The target was a glycoside hydrolase family 43 protein from Ceratobasidium sp. AG-Ba.

Target sequence: MGVQWVGNAVMISKPTNSWEKVGTGVNEGPAPLYHGGRTWITYSASLCSTSGYSLGLIELTGSDPLQASSWVKNNSGPVFSAANGSYGVGHNGFFTSPSGQIYNVYHASPTSTVTCDGNRRTMVQPVNWNSNGTPNFGQPRPLSEGIPEPS

Starting minibinder sequence: VRFSDGYRPLIPSFRTRDKNGEEVQYIFAFAVPVDENGELSEESRAEYERLVREAREEAERLAREQ

Predicted starting complex, target first:
């Protein structure tokens, strides 16, 4: 049978909030997150060379991911942003440990003078879950803190 | 998330410039056909490139309206 296309590309997020426009307006690095039968995308917001680099969150609540209305963007602020001496956090992904614990793997700068490369450190920490089923990313851990082995 | 059998949803980001010349990035979704191993087929590569081009053009259009 021939290849059948189901539709066109649809925009699901653009930088609309002030916290997404530090340096310039950026939504990048989308990473899928699946839990409890629900689907989210985290994305990195703002210019990666600024201390405003952070994670935003979008949920797929509709059945057709090729409809913009199926996606609900959290506009209230970043879900993961600089804290504890860890700056410019983002460019992340997720993995699941053998016990089923989901971990956020992200980059962080040790200084508030952030660059997009070179001086960033890879960090790993668990994703927790709120009683309403939504993800809780906590705060970035200090770069001096040891990372417990995932289990 | 599977959109339909034989397709994979892709969520890429695209860089463009707004009406003030500032470089901006937006996130899109589209679906591409995949083979039995879940990989892009040679038959679908031209359609993948079309979808990327359409997304870039739409990003450019939206950015100039800002």
């Amino acid at each position: 049978m021939g290849v059948q296309w189901v539709g066109n590309a649809v925009m699901i997020s653009k930088p609309t909030n002030s916290w997404e426009k530090v340096g310039t307006g950026v939504n990048e690095g989308p990473a899928p997150l699946y839990h409890g039968g629900r689907t989210w995308i985290t994305y990195s917001a703002s210019l990666c060379s600024t201390s405003g680099y952070s994670l935003g969150l979008i949920e797929l609540t509709g059945s057709d991911p090729l409809q913009a209305s199926s996606w609900v963007k959290n506009n209230s602020g970043p879900v993961f942003s600089a804290a504890n001496g860890s700056y410019g956090v983002g460019h992340n992904g997720f993995f699941t440990s053998p016990s089923g614990q989901i971990y956020n793997v992200y980059h962080a700068s040790p200084t508030s003078t952030v660059t997009c490369d070179g001086n960033r450190r890879t960090m790993v920490q668990p994703v927790n879950w709120n009683s309403n089923g939504t993800p809780n990313f906590g705060q970035p851990r200090p770069l001096s803190e040891g990372i417990p082995e995932p289990s | 998330v599977r959109f339909s059998d034989g397709y994979r949803p892709l969520i890429p980001s695209f860089r463009t410039r707004d009406k003030n010349g500032e470089e901006v990035q937006y996130i899109f979704a589209f679906a591409v056909p995949v083979d039995e191993n879940g990989e892009l087929s040679e038959e679908s590569r031209a359609e993948y490139e079309r979808l990327v081009r359409e997304a870039r053009e739409e990003a450019e259009r939206l950015a100039r309206e800002q």

All structures and changes in binding described here are computational predictions, not experimental measurements.

## Variant 1: Q25W+A55L

The Q25W+A55L variant ranked far below the starting design, which remained the baseline. In the binder's third strand, Q25 had paired its backbone with target G25 and N27 and formed a hydrogen bond to target E28. Tryptophan kept the pairing but merely lay against E28. In the binder's helix, L55 made fuller contact with target A9 than alanine had, while binder L51 left target N8. The lost hydrogen bond may have mattered, but the two substitutions were not tested separately.

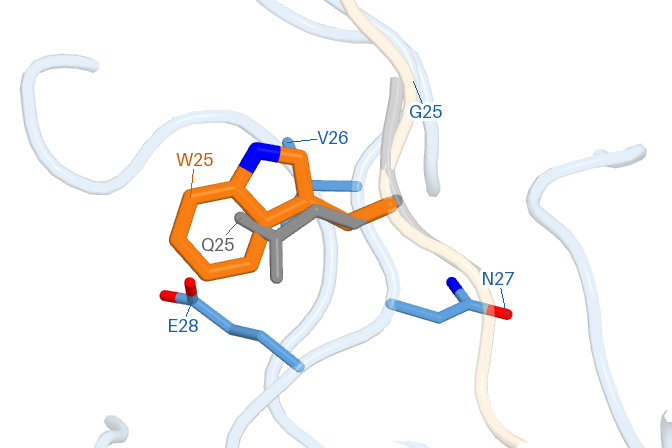
Binder substitution Q25W, with the old side chain in gray, the new one in orange, and target G25, V26, N27 and E28 in blue. Throughout, dashed lines are the polar contacts of just the one model drawn; the text counts only contacts that most of the models share.

## Variant 2: E22K+E43M

With E22K+E43M, predicted affinity decreased. Binder E22, in the third strand, had only grazed target G23 and T24, and lysine added a hydrogen bond to the G23 backbone. In the helix, methionine lost the marginal contact of binder E43 with target V3. These small changes did not explain the decrease, and neither substitution was kept.

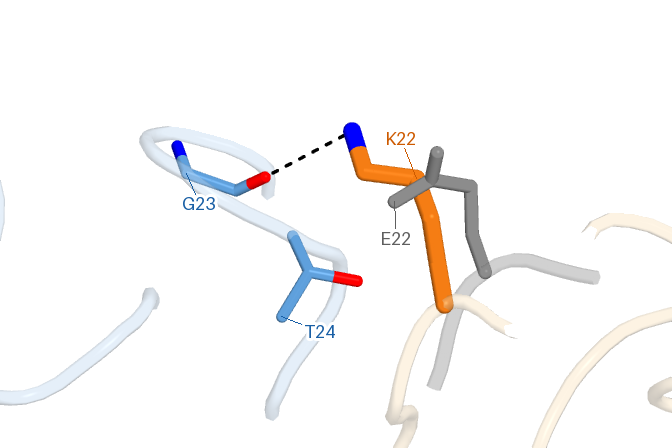
Binder E22K beside target G23 and T24.

## Variant 3: V32L

The single substitution V32L was predicted to impair binding. Neither side chain at this third-strand position made a steady contact with the target. Elsewhere, binder A29 gained contact with target I12, but binder V1 lost its backbone hydrogen bond to target Y34 and binder I11 left target W71. The cost was therefore probably indirect, perhaps because leucine favors a strand conformation less than the beta-branched valine does.

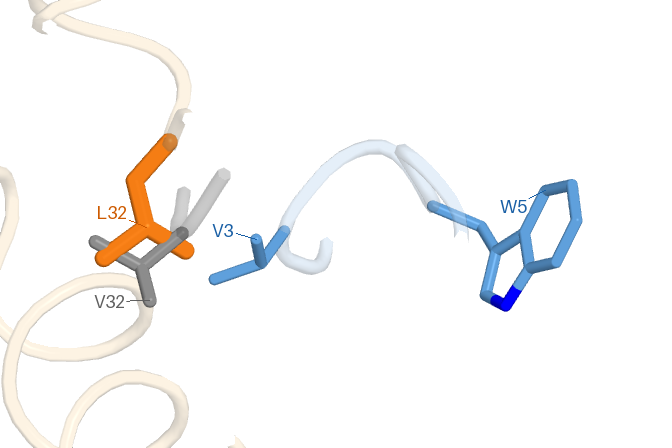
Binder V32L, shown with target V3 and W5.

## Variant 4: I27T+L62M

I27T+L62M made the modelled interaction much weaker. In the baseline, binder I27 bonded through its third-strand backbone to target I12 and S13 and nestled among these residues and target N27, P30 and Y43. Binder L62, in the helix, rested on target M11. The variant could not be placed reliably, so its contacts were unknown. The smaller, more polar threonine plausibly suited the largely nonpolar site poorly, although L62M may also have contributed.

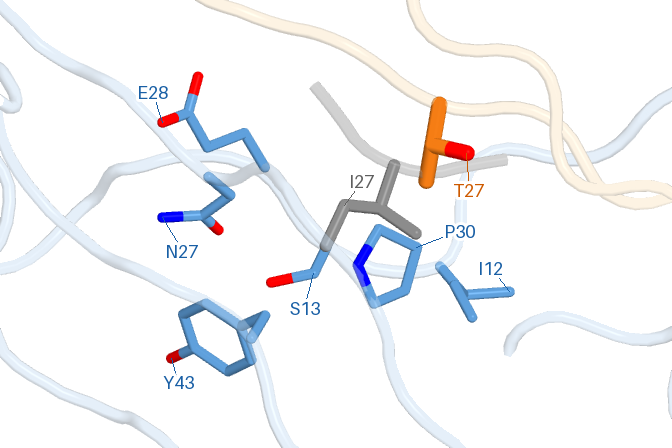
Binder I27T laid onto the baseline pose, among target I12, S13, N27, E28, P30 and Y43.

## Variant 5: F28L+E47V

Combining F28L and E47V sharply decreased predicted affinity. The ring of binder F28, in the third strand, had spanned target A9, V10 and M11, whereas leucine reached only M11. In the binder's helix, E47 had lain against target W5, and valine met target V3 instead. Binder V1, V24 and L51 also lost contacts. Reduced coverage of the target strand was a plausible cause, but could not be separated from the change in the helix.

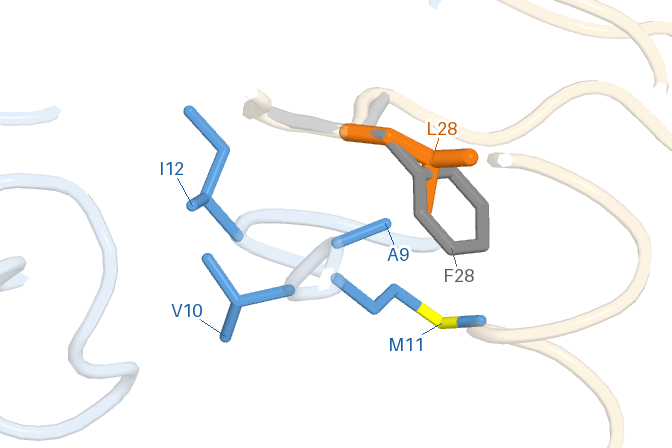
Binder F28L alongside target A9, V10, M11 and I12.

## Variant 6: E22D+I27T

E22D+I27T ranked far lower than the baseline. Aspartate shortened a binder side chain that had scarcely reached target G23 and T24, while threonine again replaced the isoleucine lodged against target I12, P30 and Y43. No dependable binding arrangement emerged. The same result with two different partner substitutions cast suspicion on I27T, without isolating it.

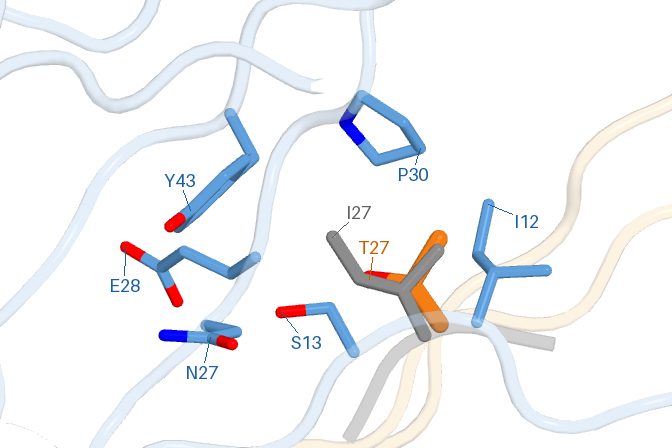
Binder I27T with target I12, S13, N27, E28, P30 and Y43.

## Variant 7: F28Y

On its own, F28Y weakened the modelled interaction. Tyrosine covered target A9, V10 and M11 just as phenylalanine had, so the contacts offered no explanation. One possibility is that the added hydroxyl group was partly withdrawn from water at this nonpolar patch without gaining a hydrogen bond in return.

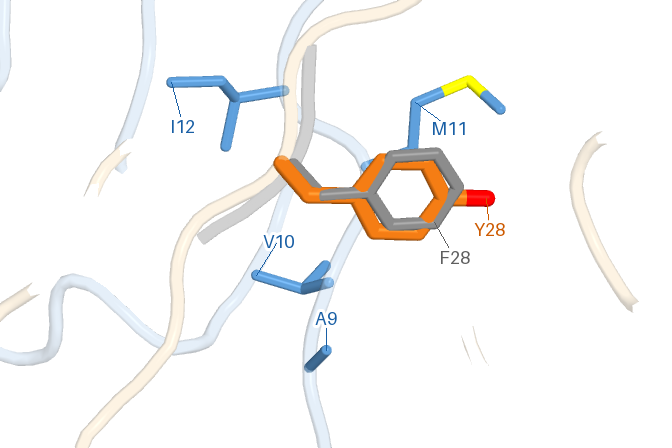
Binder F28Y next to target A9, V10, M11 and I12.

## Variant 8: S4R

With S4R, predicted affinity increased. The position lay in the binder's N-terminal loop, where neither serine nor arginine held a persistent contact with the target, so no direct interaction accounted for the gain. Arginine may have altered the loop's preferred conformation or its longer-range electrostatics. S4R was carried forward in the new baseline.

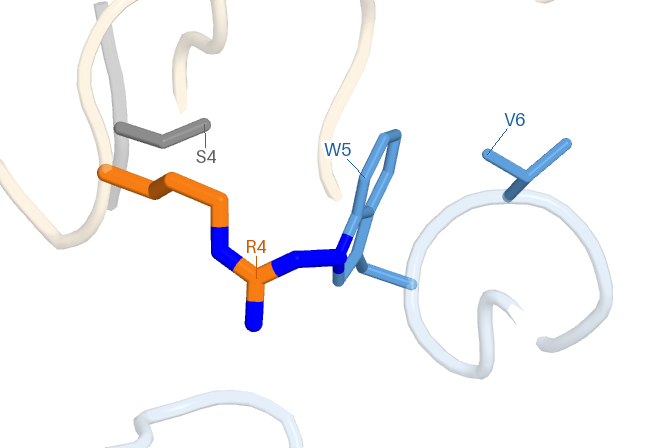
Binder S4R, shown with target W5 and V6.

## Variant 9: A29Q

Added to this baseline, A29Q was predicted to impair binding severely. Binder A29, in the third strand, had made a backbone hydrogen bond with target V10. Glutamine lost that bond and only brushed target V6, P65, L66 and W71. The binder shifted, bringing its F30 against target W5 but drawing its I11 away from target I12 and W71. There was apparently too little room for a long polar side chain with the strands paired.

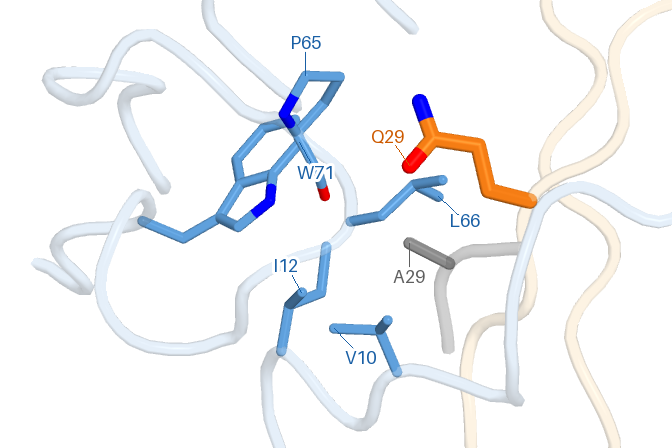
Binder A29Q with target V10, I12, P65, L66 and W71.

## Variant 10: I27Y

I27Y caused a large drop in predicted affinity. Isoleucine had fitted among target I12, S13, N27, P30 and Y43, but with tyrosine the binder's placement became too uncertain to assign contacts. This single substitution showed that binder position 27 was sensitive in its own right, probably because the site could not accommodate a large, rigid ring with a polar tip.

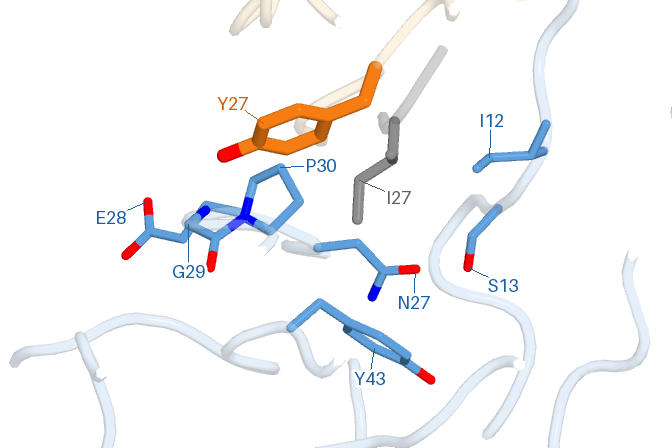
Binder I27Y superimposed on the baseline pose, with target I12, S13, N27, P30 and Y43.

## Variant 11: Y7F+E54L

The Y7F+E54L variant ranked lower. Binder Y7, in the first strand, had leaned on target V6, and binder E54, in the helix, had lightly touched target N8 and A9. Neither replacement engaged the target consistently. A salt bridge appeared between binder R4 and target D64, and binder A31 met target L66, while binder V1 left target P65. Making both side chains more hydrophobic thus gave neither a nonpolar partner on the target.

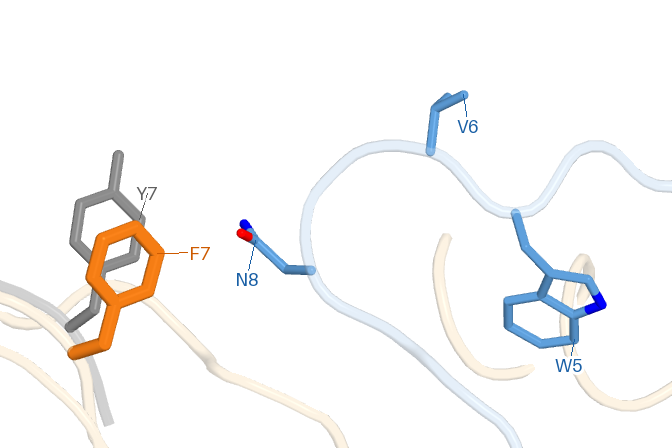
Binder Y7F, shown with target W5, V6 and N8.

## Variant 12: I27L+F28Y

With I27L+F28Y, the modelled interaction became much weaker. Binder L27 retained isoleucine's backbone bonds and neighbors and also reached target E28, while binder Y28 still covered target A9, V10 and M11. The contacts thus gave little sign of the loss. F28Y alone had cost less on the earlier baseline, suggesting that leucine added a penalty, perhaps because its different branching fitted the site less closely.

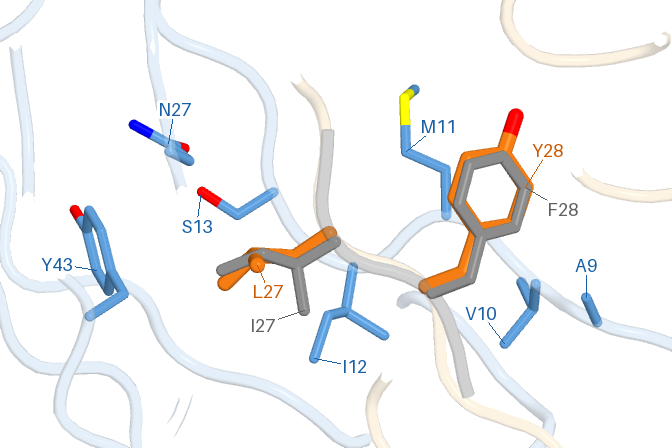
Binder I27L+F28Y with target A9, V10, M11, I12, S13, N27 and Y43.

## Variant 13: S13L

S13L ranked far below the baseline. Binder S13, in the second strand, had sat just within reach of target N27, E28, G29 and P30. The leucine variant yielded no trustworthy model of the complex. A bulkier side chain may have crowded this stretch of the target, since a residue that makes little contact can still occupy a confined space.

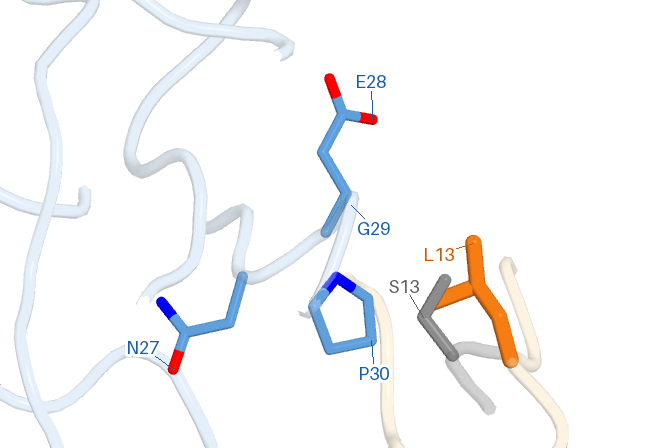
Binder S13L laid onto the baseline pose, beside target N27, E28, G29 and P30.

## Variant 14: E23F+F28Y

For E23F+F28Y, predicted affinity decreased. Binder F23, in the third strand, kept the backbone hydrogen bond to target T24 and added packing against target T24, V26 and L47. Binder Y28 retained phenylalanine's contacts, but binder I11 and L62 parted from target I12 and M11, respectively. The outcome resembled that of F28Y alone, so the added aromatic contacts brought no evident compensation.

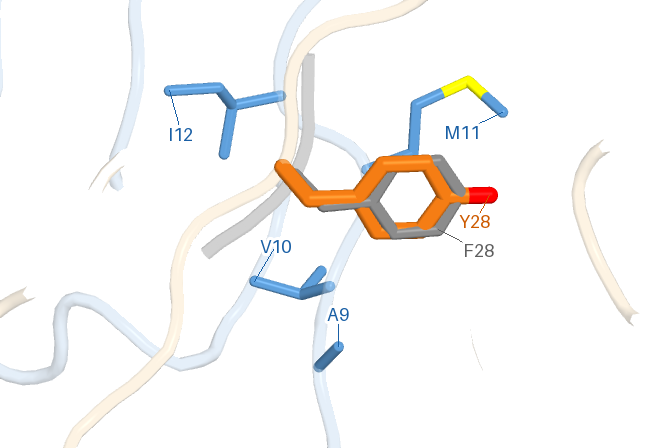
Binder F28Y alongside target A9, V10, M11 and I12.

## Variant 15: E22R+A31V

E22R+A31V was predicted to improve binding. Both positions lay in the binder's third strand. Binder A31 had only skimmed target L66, whereas valine settled against target W5; binder R22, like the glutamate before it, hardly touched target T24. Binder V1 also exchanged its hydrogen bond to target Y34 for backbone pairing with target G37 and T39. A nonpolar, strand-favoring residue beside tryptophan and a better-secured terminus were both plausible contributors, although neither substitution was tested alone. Both entered the baseline alongside S4R.

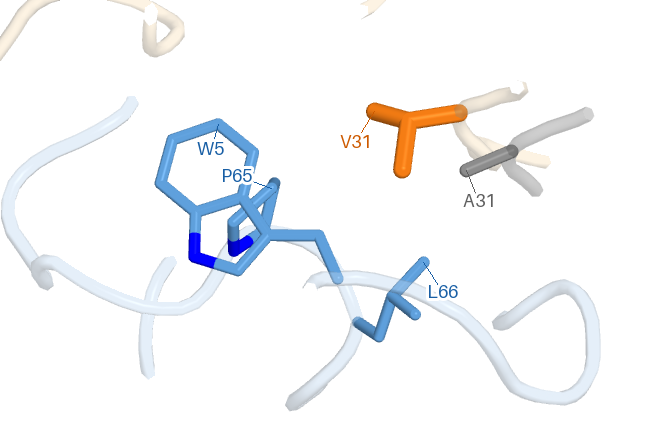
Binder A31V with target W5, P65 and L66.

## Variant 16: E23D+V31N

Relative to the updated baseline, E23D+V31N greatly weakened the modelled interaction. Binder D23 preserved the backbone hydrogen bond to target T24. Binder N31, however, lost valine's contact with target W5 and only grazed target P65 and L66, and binder V1 lost its bonds to target G37 and T39. This was consistent with a preference for a nonpolar residue at binder position 31, though a cost from E23D could not be excluded.

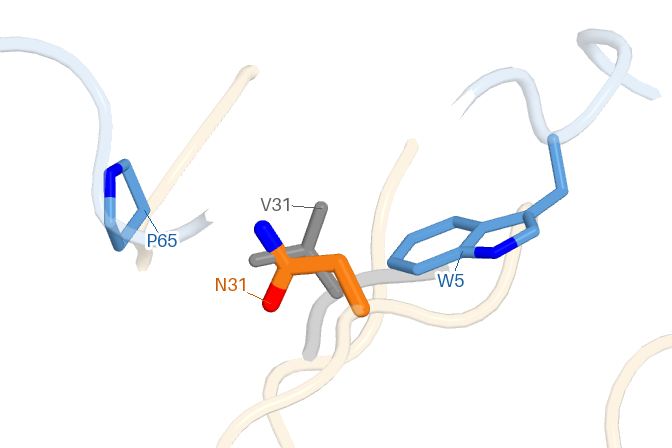
Binder V31N, shown with target W5 and P65.

## Variant 17: Q25E+I27L

With Q25E+I27L, predicted affinity fell steeply. Both binder residues kept their backbone pairing, and leucine occupied much the same site as isoleucine. Where binder Q25 had formed a hydrogen bond to target E28, however, glutamate brought two negative charges together. Binder V1 also lost its backbone pairing with target G37 and T39. Repulsion probably contributed, but its share could not be distinguished from that of I27L.

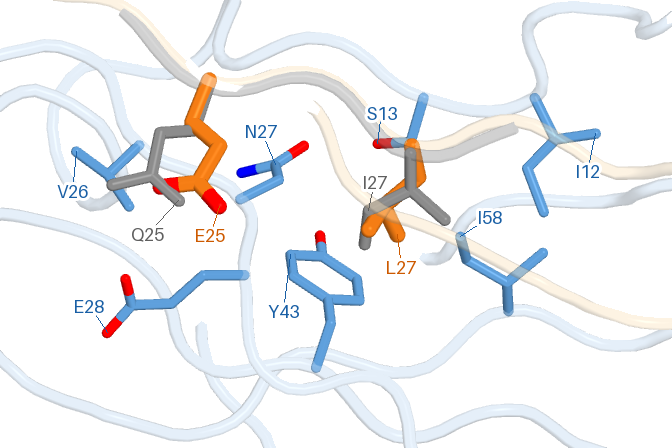
Binder Q25E+I27L among target I12, S13, V26, N27, E28 and Y43.

## Variant 18: E23F+I27L

The E23F+I27L variant ranked much lower. Binder F23 gained packing against target T24 and L47, and binder L27 retained isoleucine's contacts while adding packing against target S13. At the binder's N-terminus, V1 lost its bonds to target T39 and R2 left target G37. Every variant containing I27L had fared very poorly, which suggested that side-chain shape mattered here as well as hydrophobicity, although leucine was never introduced alone.

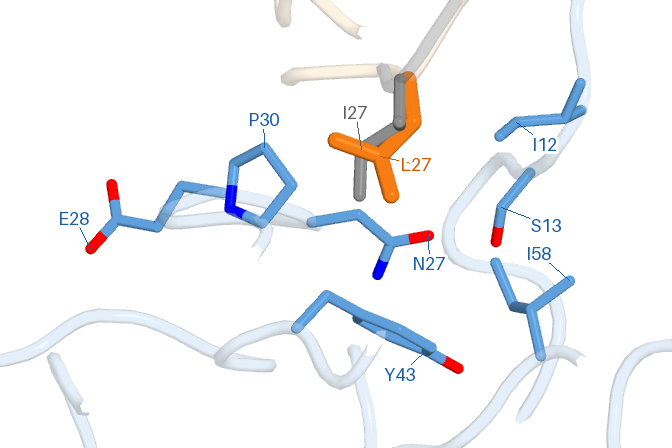
Binder I27L with target I12, S13, N27, P30 and Y43.

## Variant 19: S13A+Y26H

S13A+Y26H was predicted to impair binding greatly. Alanine removed the hydroxyl of binder S13, near target N27 to P30. Histidine put a smaller, more polar ring in place of binder Y26, which had rested on target M11, K14 and P15 from the third strand. The complex could not be modelled with confidence, and either substitution, or both, might have been responsible.

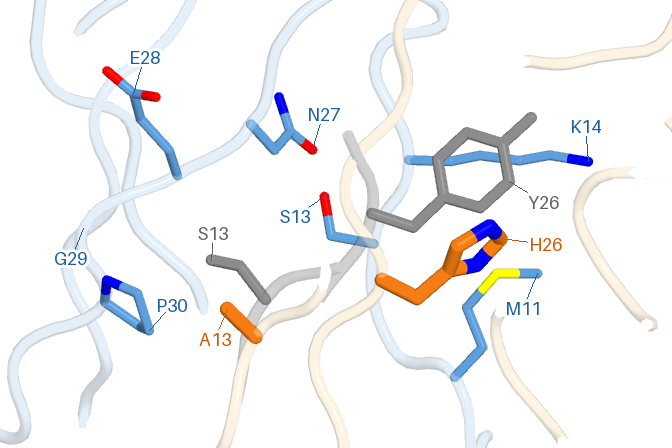
Binder S13A+Y26H with target M11, K14, N27, E28, G29 and P30.

## The final design and the target's preferences

The best design was variant 15, which carried S4R+E22R+A31V relative to the start. It ranked higher than the starting design, and its interface was predicted with confidence.

Final sequence: VRFRDGYRPLIPSFRTRDKNGREVQYIFAFVVPVDENGELSEESRAEYERLVREAREEAERLAREQ

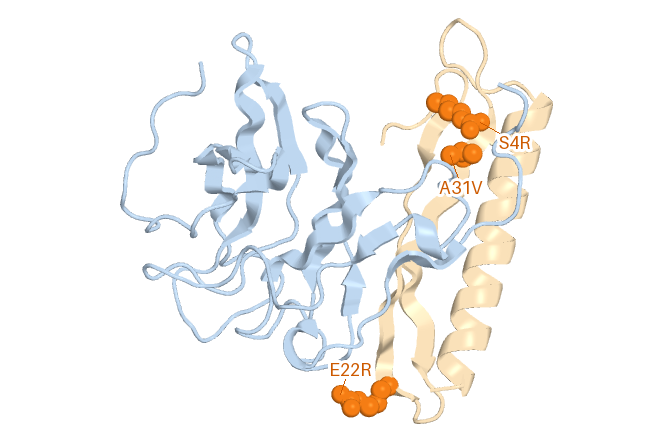
The final complex, with the target in pale blue, the binder in pale orange, and the side chains that differ from the start as orange spheres.

The predictions favored a binder whose third strand paired with the target backbone, through binder Q25 with target G25 and N27, binder I27 with target I12 and S13, and binder A29 with target V10. Along this strand, the preferred side chains were a neutral hydrogen-bond donor at position 25, facing target E28, isoleucine at 27, phenylalanine at 28 and the small alanine at 29. The best design also kept tyrosine at 26, over target M11, K14 and P15, and serine at 13, and it placed valine at 31 against target W5. The evidence for binder positions 25, 26 and 31 came only from paired substitutions.

Around this core, binder V1 paired with target G37 and T39, binder F3 and I11 covered nonpolar surface including target W71, and the helix rested on target N8 and M11. Arginine was favored over serine at binder position 4, for reasons that remained unclear.

The predictions argued against bulky residues at binder positions 13 and 29, tyrosine at 27 or 28, and leucine at 32. More tentatively, they disfavored threonine or leucine at 27, a negative charge facing target E28, and a polar residue at 31. Overall, they favored preserving the close fit of the central strand, and added contacts at its margins did not make up for disturbing it.